# Side-chain swaps in an antibody against a DUF982 protein

The target, a DUF982 domain-containing protein from Mesorhizobium waimense: MPKSIYDRGLLKPPDIARLQRVFDEACQRREAHPESAEAREIALTLLALHNAGMVEEDMLMEAVGFRRLDSKSA

The starting antibody Fv, with heavy (HC) and light (LC) chains: VH: QVQLQQPGAELVKPGASVKMSCKASGYSITRYLMTWVKQRPGQGLEWIGDILELFPYINYNEKFKSKATLTVDTSSSTAYMQLRSLTSEDSAVYYCARLLTGDPESDDDRDYWGQGTSVTVSS VL: DIVLTQSPVSLAVSLGQRATISCRASESVIDEDDDLLYWYQQKPGQAPKLLIYRASNLESGIPARFSGSGSRTDFTLTIHPVEADDVATYYCQQYWSPPLTFGGGTKLEIK

Here is the predicted structure of the unmutated complex.
């Protein structure tokens, strides 16, 4: 289910936990230091996806877990 | 281990501003949401806003957008809240908190609260 | 804004008996299968202390005599058996929709 528009970008406790897990794993896979420009791009992308209603952890990971410009399937 | 340290009291004059601190220890302040809450004497609790430096992310209660400014100083591991144009309605205890997120993989995923800063606006 | 209405405003309970506190939300606070409804205890001069998260989950270190139940709009905190250490004010809180809101509080006293 996409995130309700009534959330208006609120980060609820479960959202924070989910985004933190995906951020950490994506940084690890891409070998990006957490304070790097690449890590900042991951963080900004995750917040934008969350605000657009993407709440599934696997979908978030698929969106940010690969290096830039990689083709995606599915 | 995880601790949030707040100054105990602030006495301020009407019309002035106050900037209060919340010093985080035992964890990375940039990675977790910091929540600020107001409690007037003998009354309930009001949410002021949330700040999370990681993304970055800030969300204010509309009631407090013109009153409060939330910031984080990563180098000193300290969150700040500034209240401006103080009136007697601002006399309250103000708490900072790192709220439980529900992460089953975290041993320290718990609610953590500062002990509160009592702000008194005197005439 | 989601209004949380607690009842009763205060209650007095004999040691060893059951205390039941109600919280009614003006809108459903369920996110998929999780009610984003929390219960706090606050003693004078102290910060709020989390007891129950997501309606029914007991926080680490909290005695099992505290329990939470309910879903969507109607929630209950139960304390059984009541002990002297339970004298406090209890708040429900929702984190489903901004602004984050708290109930008005329920004072528990020993009879």
């Amino acid at each position: 289910m996409p995130k309700s528009i009534y959330d208006r970008g609120l980060l609820k406790p479960p959202d924070i936990a989910r985004l933190q897990r995906v951020f950490d794993e994506a940084c690890q896979r891409r070998e990006a230091h957490p304070e790097s420009a690449e890590a900042r791009e991951i963080a900004l992308t995750l917040l934008a996806l969350h605000n657009a209603g993407m709440v599934e952890e696997d979908m978030l990971m698929e969106a940010v877990g690969f290096r830039r410009l990689d083709s995606k399937s599915a | 281990q995880v601790q949030l340290q707040q100054p105990g009291a602030e006495l301020v004059k009407p019309g002035a501003s106050v900037k209060m601190s919340c010093k985080a220890s035992g964890y990375s302040i940039t990675r977790y949401l910091m929540t600020w809450v107001k409690q007037r004497p003998g009354q309930g609790l009001e949410w002021i806003g949330d700040i999370l430096e990681l993304f970055p992310y800030i969300n204010y209660n509309e009631k407090f957008k013109s009153k409060a400014t939330l910031t984080v100083d990563t180098s000193s591991s300290t969150a700040y809240m500034q209240l401006r144009s103080l009136t007697s309605e601002d006399s309250a205890v103000y708490y900072c908190a790192r709220l439980l997120t529900g992460d089953p993989e975290s041993d320290d995923d718990r609610d953590y609260w500062g002990q509160g800063t009592s702000v008194t606006v005197s005439s | 804004d989601i209004v949380l209405t607690q009842s009763p405003v205060s209650l007095a309970v004999s040691l060893g008996q059951r205390a039941t506190i109600s919280c009614r939300a003006s809108e459903s606070v369920i996110d998929e299968d999780d009610d984003l409804l929390y219960w706090y205890q606050q003693k004078p001069g102290q910060a709020p202390k989390l007891l129950i998260y997501r309606a029914s989950n007991l926080e680490s270190g909290i005695p099992a005599r505290f329990s939470g139940s309910g879903s969507r709009t109607d929630f209950t905190l139960t304390i059984h058996p009541v002990e002297a250490d339970d004298v406090a004010t209890y708040y429900c809180q929702q984190y489903w929709s901004p602004p984050l809101t708290f109930g008005g509080g329920t004072k528990l006293e020993i009879k």

The site spans a loop near the target's N-terminus, the helical stretch P13 to D24, and a helical face from R40 to L47. Initially, HC CDR-H2 covers a hydrophobic patch including L19, F23, A43 and L47, while the LC sits around K12 to P14.

All structures and outcomes here are computational predictions, untested by experiment. Each design is compared with the template, the best design so far. Antibody residues are marked HC or LC and numbered sequentially along each chain; unmarked residues are the target's.

## Design 1: HC D50->L

Q: HC D50, in CDR-H2, has no stable contact with the target. What does leucine do here?

A: The modelled interface rates about the same, and the template stays. Leucine finds no partner either, and HC T101 loses its packing on P13.

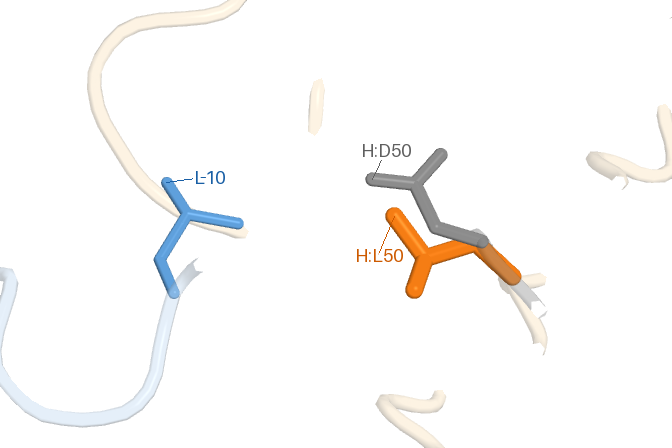
HC D50->L beside L10, with the old side chain gray, the new one orange and target residues blue. The close-ups each come from a single predicted structure, whose polar contacts are dashed; only those that persist from model to model count as bonds in the text.

## Design 2: HC N59->T / LC Y38->R

Q: HC N59 in CDR-H2 grazes L10, and LC Y38 in CDR-L1 grazes P13. How do threonine and arginine compare?

A: This design is expected to be a weaker binder and is dropped. It cannot be placed confidently on the target, so there are no contacts to show which swap is responsible.

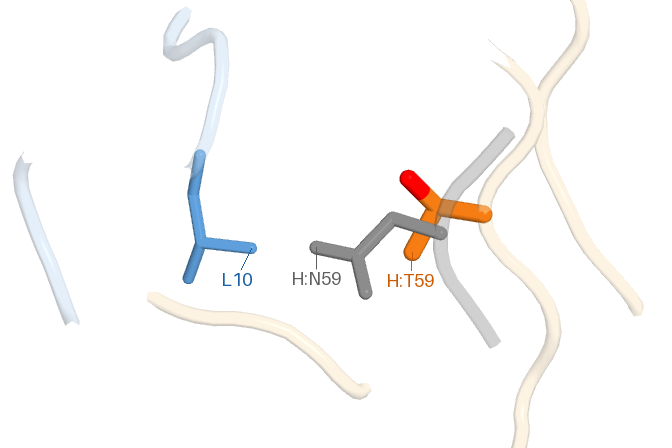
HC N59->T beside L10.

## Design 3: LC W96->L / LC S97->E

Q: In CDR-L3, LC W96 packs against K12 and LC S97 brushes L10. What follows from a smaller hydrophobe and an added acid?

A: Predicted binding is essentially unchanged, so the template stands. The leucine only skims L10 and K12, while the glutamate forms a salt bridge with K3. The new charge pair may offset the lost packing.

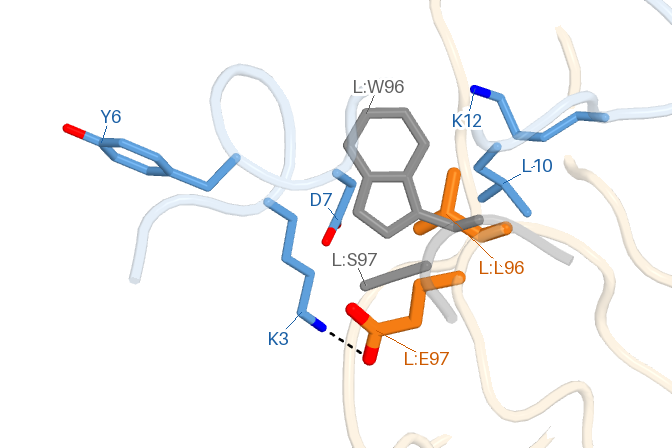
LC W96->L / LC S97->E with K3, Y6, D7, L10 and K12.

## Design 4: LC E32->L / LC P98->S

Q: LC E32 in CDR-L1 lightly touches V55, and LC P98 in CDR-L3 rests on L10. How do leucine and serine fare?

A: The modelled interface improves, and this becomes the template. The leucine has no stable contact, and the serine just reaches D7 and L10. Elsewhere, HC L54 gains a backbone hydrogen bond to R40, LC D31 packs on K12, and LC W96 on S4. The loops may settle differently, but neither swap can be credited alone.

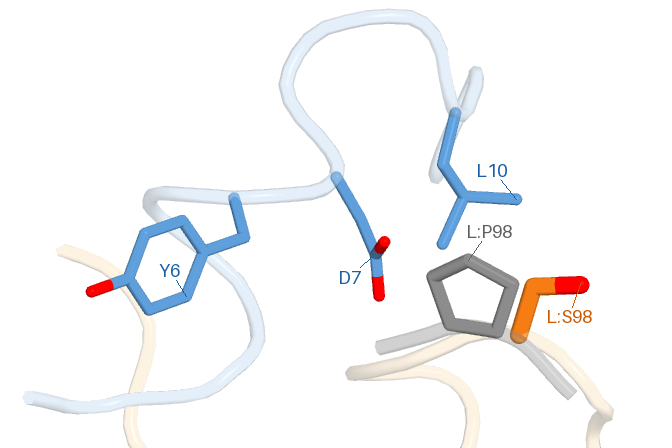
LC P98->S with Y6, D7 and L10.

## Design 5: HC T101->F

Q: HC T101, in CDR-H3, lies against P13 and I16. What happens with an aromatic ring here?

A: A weaker binder is expected, and threonine stays. Phenylalanine keeps I16 but loses P13, and the LC's new packing on K12 and S4 disappears. The ring may be too bulky to sit against this helix.

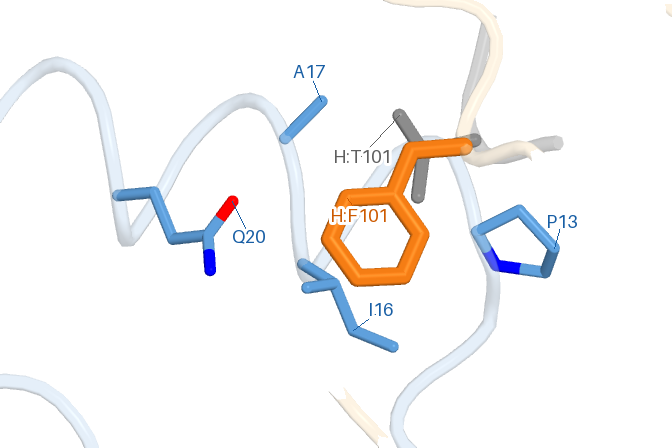
HC T101->F with P13, I16, A17 and Q20.

## Design 6: HC Y57->F / LC S97->T

Q: HC Y57 in CDR-H2 packs on L11 and hydrogen-bonds to its backbone, while LC S97 now hydrogen-bonds to D7. What do two conservative swaps do?

A: The modelled interface deteriorates, and neither is kept. Phenylalanine still packs on L11 but lacks the hydroxyl for a hydrogen bond. Threonine gives up D7 and merely brushes L10. Either polar loss could matter.

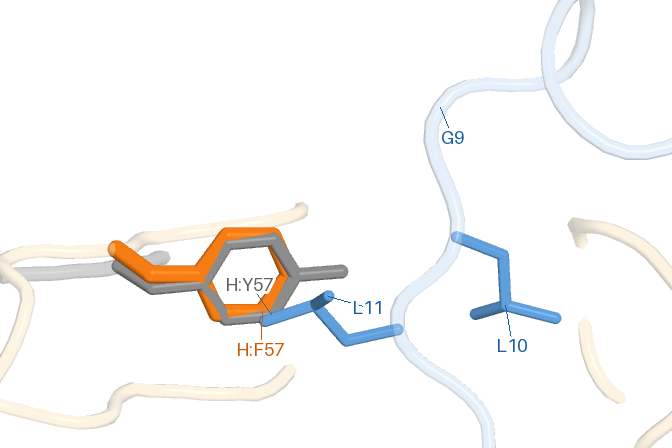
HC Y57->F with G9, L10 and L11.

## Design 7: LC Y38->A

Q: LC Y38 makes only glancing contact with P13. What does trimming it to alanine do?

A: The design is expected to be a much weaker binder and is discarded. As in design 2, which also replaces this tyrosine, no reliable pose emerges. Its slight contact cannot explain this; the ring may support neighbouring antibody loops.

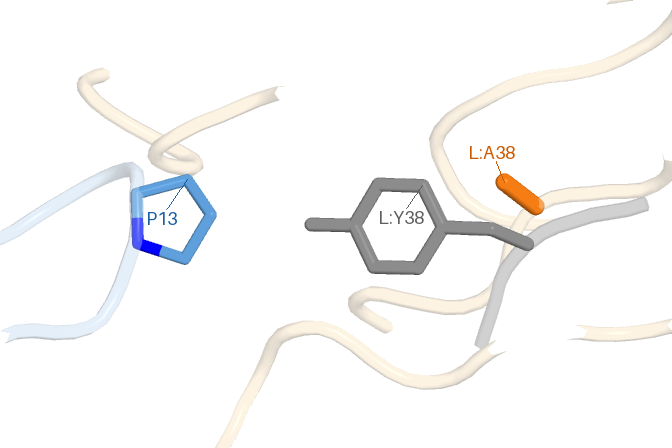
LC Y38->A beside P13, with the variant laid onto the template's pose.

## Design 8: LC W96->D

Q: LC W96 now packs on S4. How does a small acid compare with the large ring?

A: This one is expected to be a stronger binder and becomes the template. Aspartate makes a salt bridge and a backbone hydrogen bond with K12. LC D31 also pairs with R8, and LC L32 packs on V55. Negative charge probably suits this basic loop, something the leucine in design 3 cannot supply.

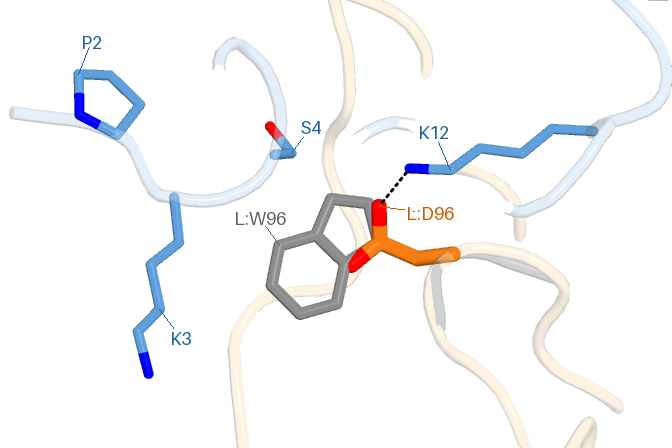
LC W96->D with P2, K3, S4 and K12.

## Design 9: HC Y32->L / HC Y57->W

Q: HC Y32 in CDR-H1 grazes Q20, and HC Y57 packs and hydrogen-bonds at L11. What do leucine and tryptophan bring?

A: The modelled interface deteriorates, so both tyrosines stay. Leucine makes no lasting contact. Tryptophan packs on L10 and L11 but loses the backbone hydrogen bond. That loss, shared with design 6, suggests the hydroxyl matters, though both designs carry a second swap.

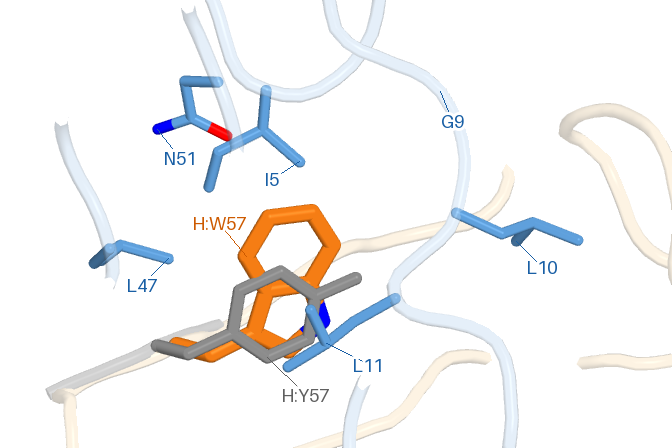
HC Y57->W with I5, G9, L10, L11, L47 and N51.

## Design 10: HC L52->R

Q: HC L52, in CDR-H2, lightly touches L11 and I16. What does arginine do in its place?

A: A far weaker binder is expected, and leucine stays. Arginine hydrogen-bonds to Q20, but HC R31 loses its backbone bond to that residue, and other contacts shift. A long, charged side chain is probably costly in these hydrophobic surroundings.

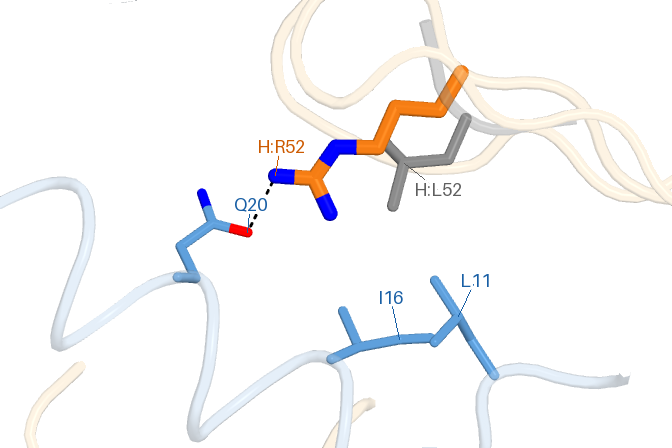
HC L52->R with L11, I16 and Q20.

## Design 11: HC R31->K / HC P56->Y

Q: HC R31 in CDR-H1 has a salt bridge with D24 and a backbone hydrogen bond to Q20. HC P56 in CDR-H2 skims R40, L44 and L47. How do lysine and tyrosine fare?

A: The modelled interface improves, giving a new template. Lysine preserves arginine's contacts, tyrosine packs on R40 and L44, and HC E53 gains a salt bridge with R40. Fuller coverage of this helix is a plausible reason, though the swaps are not tested separately.

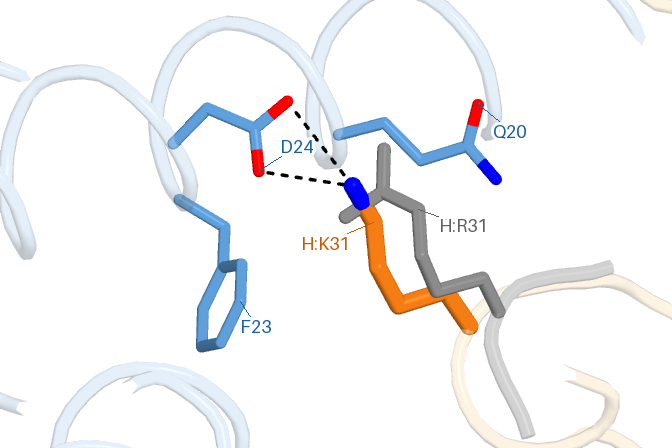
HC R31->K with Q20, F23 and D24.

## Design 12: LC D31->F

Q: LC D31, in CDR-L1, forms salt bridges with R8 and K12 but lies near the like-charged D15. What does an uncharged ring do?

A: The modelled interface holds about level, and aspartate stays. Phenylalanine packs on K12, P14 and D15. Packing and relief from repulsion may balance the lost salt bridges.

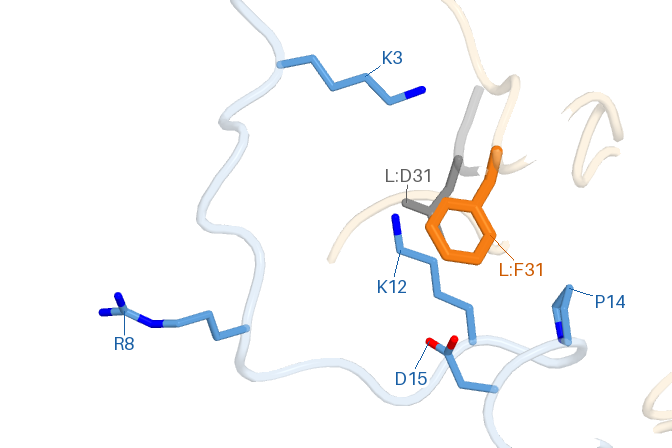
LC D31->F with K3, R8, K12, P14 and D15.

## Design 13: HC F55->Y / HC N59->H

Q: In CDR-H2, HC F55 packs on L19, A43 and L47, while HC N59 just reaches L10. What follows from tyrosine and histidine?

A: The design is expected to be a stronger binder and takes over as template. Tyrosine keeps the packing and hydrogen-bonds to Q20, while HC K31 and HC Y32 lose their contacts with Q20. Histidine packs on G9 and L10. Either swap, or both, may supply the gain.

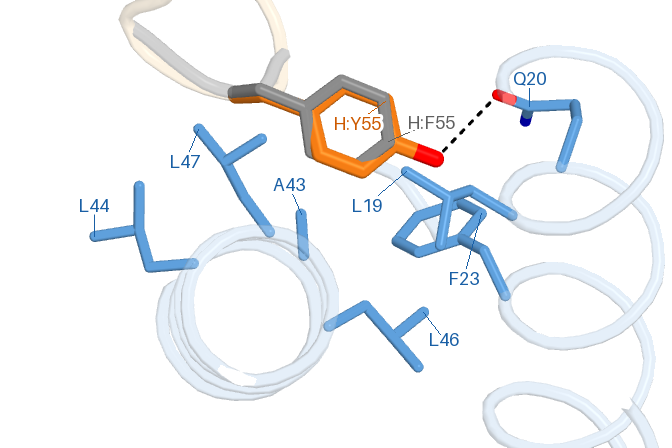
HC F55->Y with L19, Q20, F23, A43, L44, L46 and L47.

## Design 14: HC Y55->H / LC D31->S

Q: HC Y55 covers the hydrophobic patch and bonds to Q20, and LC D31 pairs with K12. How do smaller, polar replacements compare?

A: The modelled interface deteriorates, and the template is retained. Histidine keeps the packing partners but bonds to the A43 backbone instead of Q20, and HC E53 loses its salt bridge with R40. Serine hydrogen-bonds to K12. Since design 12 tolerates losing the aspartate, histidine is the likelier cause, though this is unproven.

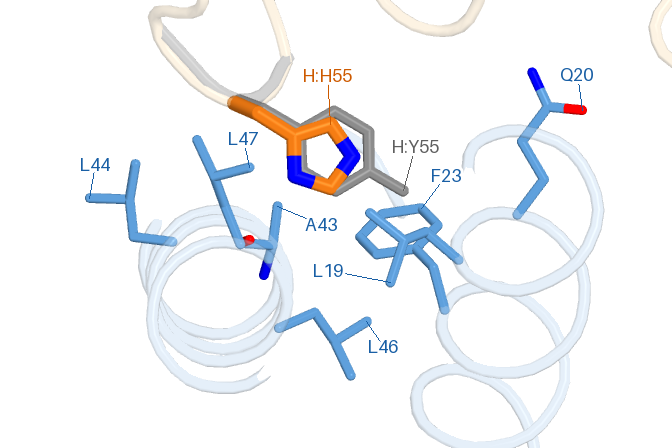
HC Y55->H with L19, Q20, F23, A43, L44, L46 and L47.

## Design 15: LC D31->A

Q: LC D31 still packs and pairs with K12, close to D15. What does alanine do here?

A: Predicted binding hardly moves, and the template stays. Alanine only grazes K12. As with phenylalanine, removing the repulsion from D15 may compensate for the lost attraction.

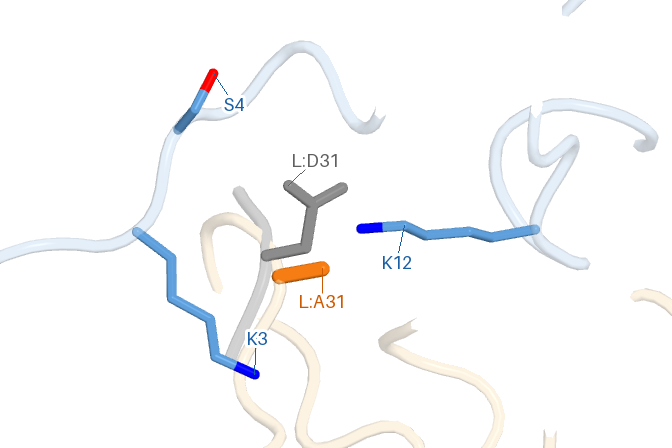
LC D31->A with K3, S4 and K12.

## The resulting design

Design 13 is the best overall. It carries HC R31->K / HC F55->Y / HC P56->Y / HC N59->H and LC E32->L / LC W96->D / LC P98->S. It is expected to be a far stronger binder than the start, and its interface is modelled with confidence.

Its sequence: VH: QVQLQQPGAELVKPGASVKMSCKASGYSITKYLMTWVKQRPGQGLEWIGDILELYYYIHYNEKFKSKATLTVDTSSSTAYMQLRSLTSEDSAVYYCARLLTGDPESDDDRDYWGQGTSVTVSS VL: DIVLTQSPVSLAVSLGQRATISCRASESVIDLDDDLLYWYQQKPGQAPKLLIYRASNLESGIPARFSGSGSRTDFTLTIHPVEADDVATYYCQQYDSSPLTFGGGTKLEIK

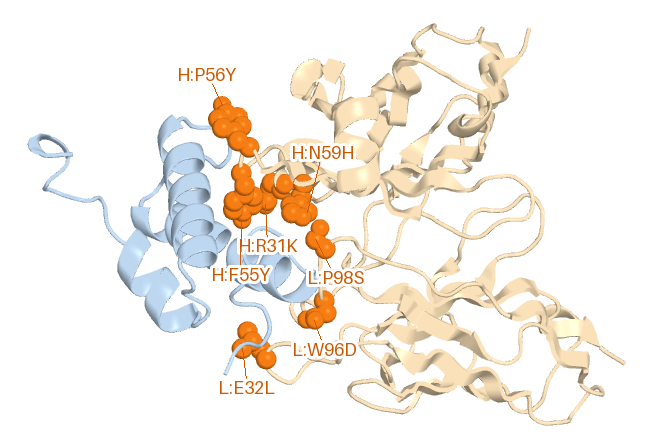
The final complex, with the target pale blue, the antibody pale orange and side chains that differ from the start as orange spheres.

## What this target wants

The predictions favor a hydrophobic, aromatic CDR-H2. HC L54 covers F23, HC Y55 covers L19, A43 and L47 while bonding to Q20, and HC Y56 lies on R40 and L44. HC Y57 offers its hydroxyl to the G9 and L11 backbone, with HC H59 packing alongside.

Around this patch, they favor complementary charge. The clearest case is LC D96, facing K3 and K12. HC K31 pairs with D24, HC E53 with R40, and HC D103 with R21. LC position 31, between opposite charges, tolerates aspartate, phenylalanine or alanine.

The predictions also favor keeping compact HC T101 against P13 and I16, hydrophobic HC L52, and aromatic LC Y38, even though the last two make little direct contact. They argue against a bulky ring at HC 101, arginine at HC 52, replacing LC Y38 and, less certainly, giving up the tyrosines at HC 55 and HC 57.